User: A glutamate sits among the aromatic and aliphatic side chains of a site on a DUF3783 domain-containing protein from Clostridiaceae. What does a nanobody need to bind there?

Target: MSRRSIIVFGFNDVEKSKLKAIANKYRSETIIIENNMMNLKMEEIVHGLKLNKSMIEGKKENLINEKVILFNDFKEEDLNKIIGDIRVCKDLNCILAVVTPTSINWTFEYLVYHLIEEREWFKNNNQ

Starting nanobody: DVQLVESGGGLVQPGGSLRLSCAASGDISFVETMGWYRQAPGKQRELVATIASNGSTNYADSVKGRFTISRDNAKNTVYLQMNSLRPEDTAVYYCNARVGLMIDGSIDYWGQGTLVTVSS

Reply: All structures here, and every verdict on binding, are computed rather than measured. Numbering runs sequentially along each chain. The starting nanobody is the first baseline, and it has no reliably predicted position on the target.

User: Does Phe30Tyr/Gly100Asp make the nanobody a better or a worse binder?

Reply: The original contacts of these CDR1 and CDR3 residues are unknown. A worse binder is predicted. The variant cannot be placed reliably either, so contacts offer no explanation.

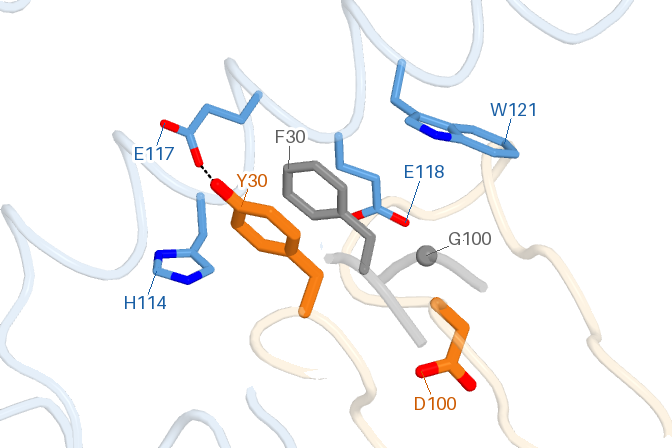
Phe30Tyr/Gly100Asp near target His114, Glu117, Glu118 and Trp121, with old side chains gray, new ones orange and target residues blue. The close-ups each come from a single predicted structure, whose polar contacts are dashed; the text counts only contacts that most of the models share.

User: Predict the consequence of Gly100Met/Ile103Phe for target engagement.

Reply: Neither CDR3 residue has established partners. Engagement is predicted to weaken. Both mutations add bulk, but the pose stays uncertain and neither can be singled out.

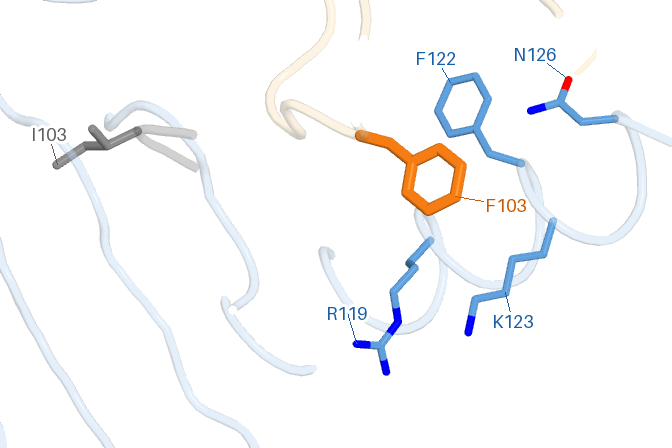
Ile103Phe near target Arg119, Phe122 and Lys123, with the old binder laid onto the new pose.

User: Does the Gly100Tyr variant hold on more tightly?

Reply: The glycine's surroundings are undefined. Seemingly not; the predicted grip loosens. No clear pose emerges, though the loop may lack room for a ring.

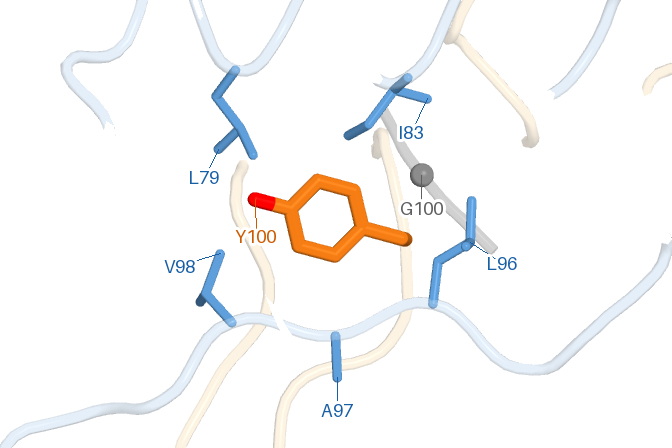
Gly100Tyr near target Leu79, Ile83 and Leu96, with the old binder laid onto the new pose.

User: Consider Phe30Tyr/Ser53Phe. Does it raise, lower or preserve binding?

Reply: Binder Ser53, in CDR2, has no assignable contacts, nor does Phe30. Predicted binding is roughly preserved. Placement remains unresolved, and the baseline stays.

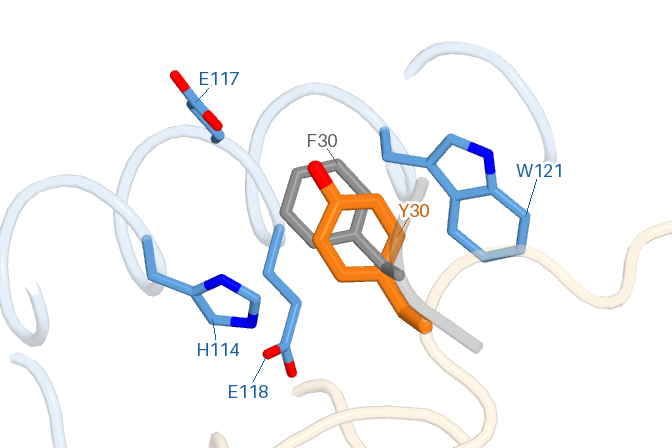
Phe30Tyr beside target His114, Glu117, Glu118 and Trp121.

User: Is Phe30Ser/Gly100Asp/Asp104Gln a better or a worse binder?

Reply: What the three original residues touch is unclear. It is modelled as worse. Losing a ring and moving a negative charge along CDR3 could each matter, but there is no dependable pose to consult.

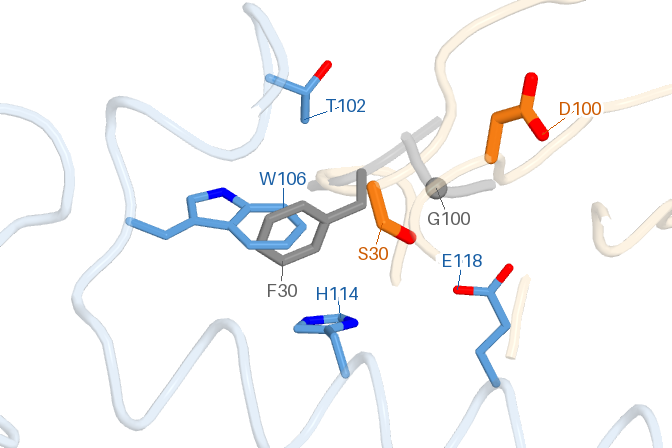
Phe30Ser/Gly100Asp near target Trp106, His114 and Glu118, with the old binder laid onto the new pose.

User: Predict what Asp104Glu/Gly105Arg does to engagement.

Reply: These CDR3 neighbours start without defined contacts. Little change in engagement is expected. Binder Glu104 forms a salt bridge with target Arg87, and Arg105 lies against target Phe122. These plausible contacts bring no net gain, so neither mutation is kept.

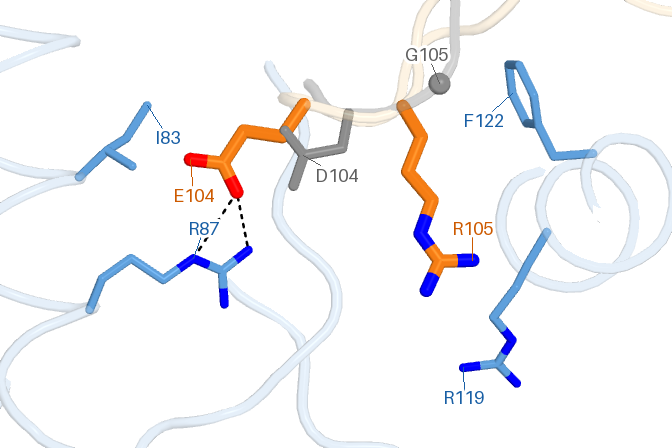
Asp104Glu/Gly105Arg with target Ile83, Arg87, Arg119 and Phe122.

User: Does Gly100Arg tighten the hold?

Reply: Again the glycine has no known partners. Seemingly not; the computed hold loosens. A positive charge also leaves the pose unsettled.

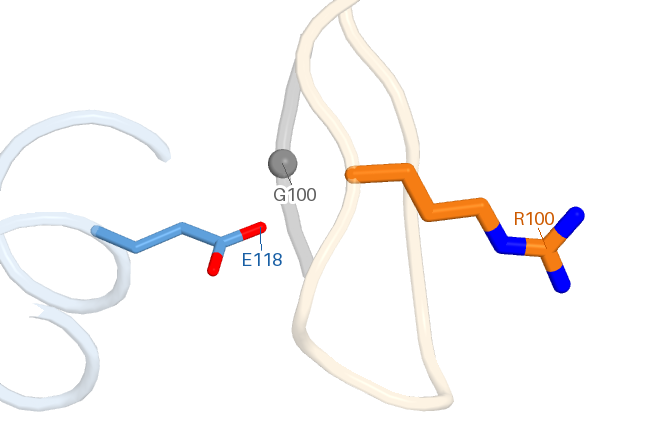
Gly100Arg beside target Glu118.

User: Consider Gly100Leu. Does binding rise, fall or hold?

Reply: This replaces the same unplaced glycine. Predicted binding falls, still without a trustworthy pose. Since aromatic, charged and aliphatic replacements all lose, the loop may need glycine's small size or backbone freedom.

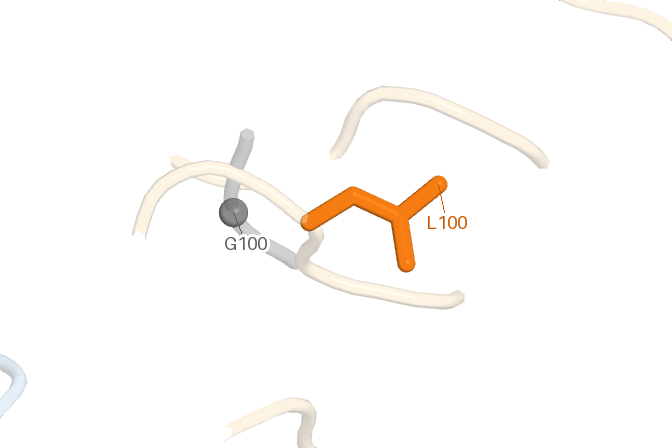
Gly100Leu, with the old binder laid onto the new pose and no target residue close enough to draw.

User: Does Gly105Asn make a better or a worse binder?

Reply: This CDR3 glycine also lacks defined contacts. A better binder is predicted, and it becomes the baseline. Binder Asn105 hydrogen-bonds to target Glu118 and rests against both it and Phe122. Its amide may anchor the loop by donating to the carboxylate.

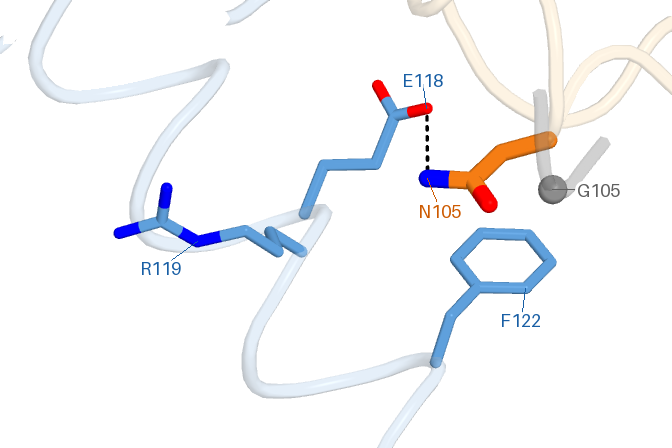
Gly105Asn with target Glu118, Arg119 and Phe122.

User: Predict the consequence of Phe30His/Ala52Asn/Asn105His.

Reply: Binder Phe30 lies against target His114, Glu117, Glu118 and Trp121, Ala52 grazes target Thr102, and binder Asn105 bonds to target Glu118. Weaker engagement is predicted. The pose becomes uncertain, perhaps through poorer ring packing or loss of the amide's bond, though the trial separates neither.

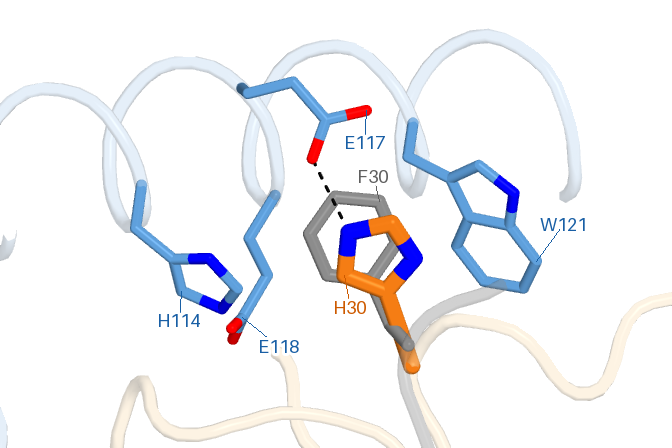
Phe30His beside target His114, Glu117, Glu118 and Trp121.

User: Does Asp27Phe/Phe30Ser/Asn105Trp hold on more tightly?

Reply: Binder Asp27 and Phe30 both touch target Trp121, while binder Asn105 meets target Glu118 and Phe122. Seemingly not; the modelled grip loosens. No reliable pose remains. Serine offers little packing surface and tryptophan may crowd the loop, but any of the three could be responsible.

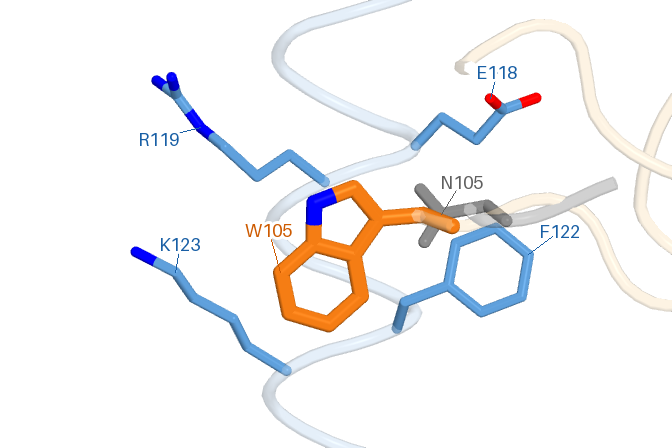
Asn105Trp with target Glu118, Arg119, Phe122 and Lys123.

User: Consider Glu32Leu/Asn54Thr. Does it raise, lower or preserve binding?

Reply: Binder Glu32, in CDR1, hydrogen-bonds to target His114 but sits near the like charge of target Glu118. Binder Asn54 brushes target Pro101, Thr102 and Asn105. The pair lowers predicted binding sharply. The nanobody loses its defined placement, possibly because leucine's side chain cannot hydrogen-bond, although Asn54Thr may contribute.

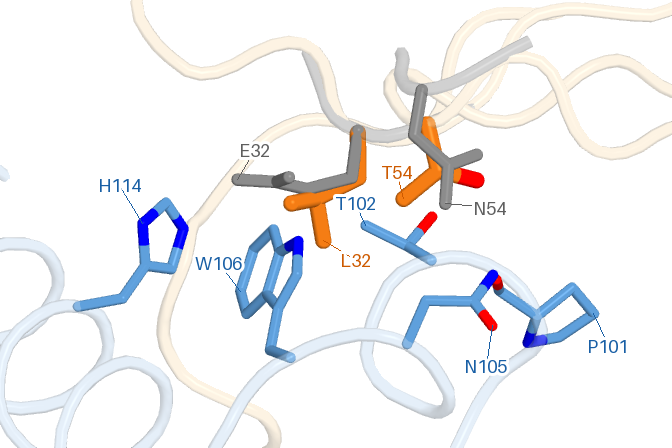
Glu32Leu/Asn54Thr laid onto the earlier pose, near target Pro101, Thr102, Asn105 and His114.

User: Is Glu32Asp/Met102Ile a better or a worse binder?

Reply: Binder Glu32 bonds to target His114, and Met102, in CDR3, nestles against target Ile95, Leu115, Glu118 and Arg119. It is predicted to be better, and both mutations join the baseline. Asp32 now bonds to target Thr100 and Thr102, while Ile102 keeps methionine's partners. Binder Leu101 gains a backbone bond with target Val98 and packing against Thr100 and Leu115, though binder Asn105 loses its packing against target Glu118. The shorter acid may ease repulsion, or isoleucine may seat the loop better.

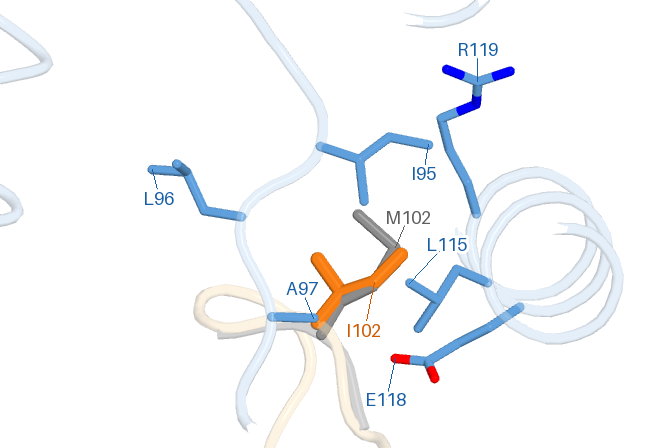
Met102Ile among target Ile95, Leu115, Glu118 and Arg119.

User: Predict how Ser53Lys affects engagement.

Reply: Binder Ser53 hydrogen-bonds to target Thr102. Engagement is expected to weaken. Lysine finds no lasting partner, and binder Asn54 loses its bond to the backbone of target Pro101. Those losses probably outweigh a new contact between binder Leu101 and target His114.

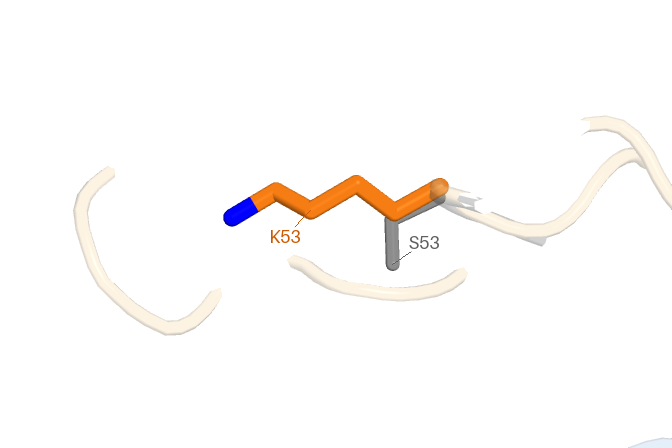
Ser53Lys, with the old binder laid onto the new pose and no target residue within drawing range.

User: Does Ser53His/Leu101Ile/Ser106Ile grip more tightly?

Reply: Binder Ser53 bonds to target Thr102, Leu101 touches target Thr100, Trp106 and Leu115, and Ser106 has no consistent partner. Seemingly yes; the predicted grip tightens, and all three are carried forward. His53 bonds through its backbone to target Thr102. Ile101 keeps its backbone bonds and trades target Trp106 for His114, while Ile106 skims target Val98. Binder Ala52 gains packing against target Pro101, although binder Asp32 and Asn54 each lose a hydrogen bond. A closer nonpolar fit may explain the gain, but no mutation is isolated.

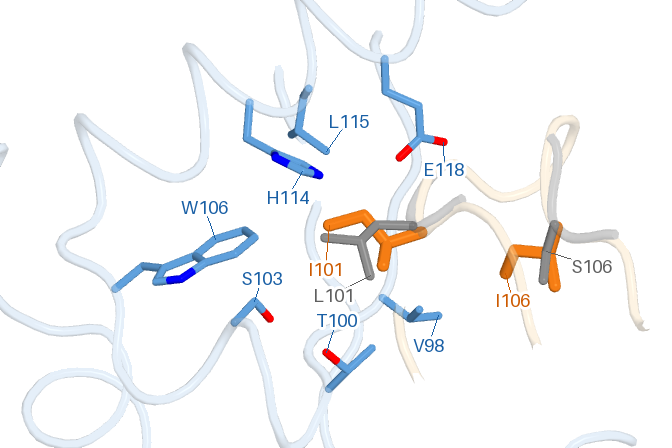
Leu101Ile/Ser106Ile with target Val98, Thr100, Trp106, His114 and Leu115.

User: Consider Phe30Tyr/Asn54Pro. Does binding rise, fall or hold?

Reply: Binder Phe30 covers target His114, Glu117, Glu118 and Trp121, and Asn54 lightly touches target Pro101 and Asn105. Predicted binding rises, making this the baseline. Tyr30 keeps the ring's contacts and adds target Phe122, while Pro54 only grazes target Asn105. Broader packing or a stiffer CDR2 may help. Tyrosine brings no gain in its earlier pairings, so its own share is uncertain.

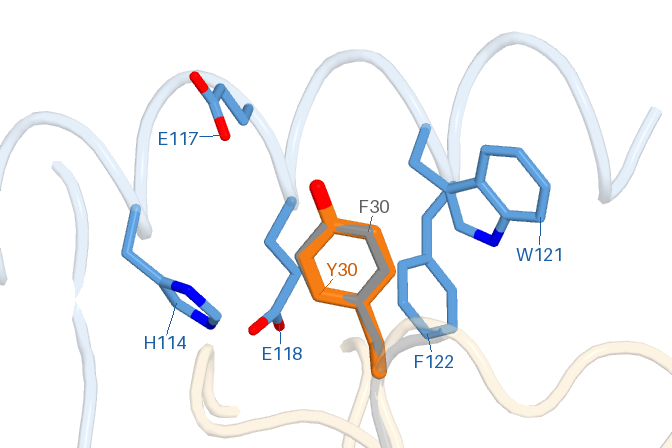
Phe30Tyr with target His114, Glu117, Glu118, Trp121 and Phe122.

User: Which design is best overall?

Reply: The one carrying Phe30Tyr/Glu32Asp/Ser53His/Asn54Pro/Leu101Ile/Met102Ile/Gly105Asn/Ser106Ile. It is predicted to bind far better than the start, with a confidently modelled interface.

Its sequence: DVQLVESGGGLVQPGGSLRLSCAASGDISYVDTMGWYRQAPGKQRELVATIAHPGSTNYADSVKGRFTISRDNAKNTVYLQMNSLRPEDTAVYYCNARVGIIIDNIIDYWGQGTLVTVSS

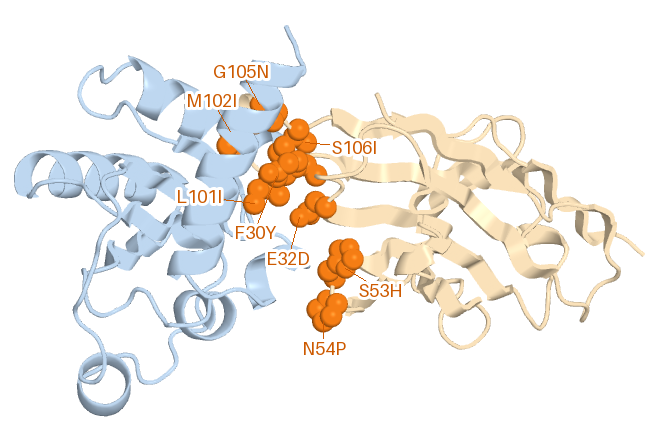
The whole final complex, with the target pale blue, the binder pale orange and mutated side chains as orange spheres.

User: What does this target want from a binder?

Reply: The predictions favor a hydrophobic CDR3 that pairs with the target's strand. Binder Ile101 and Ile103 make backbone bonds with target Val98 and Leu96, respectively. With Ile102, their side chains cover target Phe71, Leu79, Ile83, Ile95 and Leu115, flanked by binder Val99 and Ile106. Target Glu118 accepts hydrogen bonds from the loop's backbone and the amide of binder Asn105, while binder Asp104 pairs with target Arg87.

In CDR1, they favor an aromatic ring at 30 against the target helix bearing Trp121, and a short acid at 32 near target Thr100. In CDR2, they favor keeping a hydrogen bond from position 53 to target Thr102.

They argue against replacing binder Gly100 or putting lysine at 53. Less certainly, because the mutations come in groups, they also disfavor serine or histidine at 30, leucine at 32, and histidine or tryptophan at 105.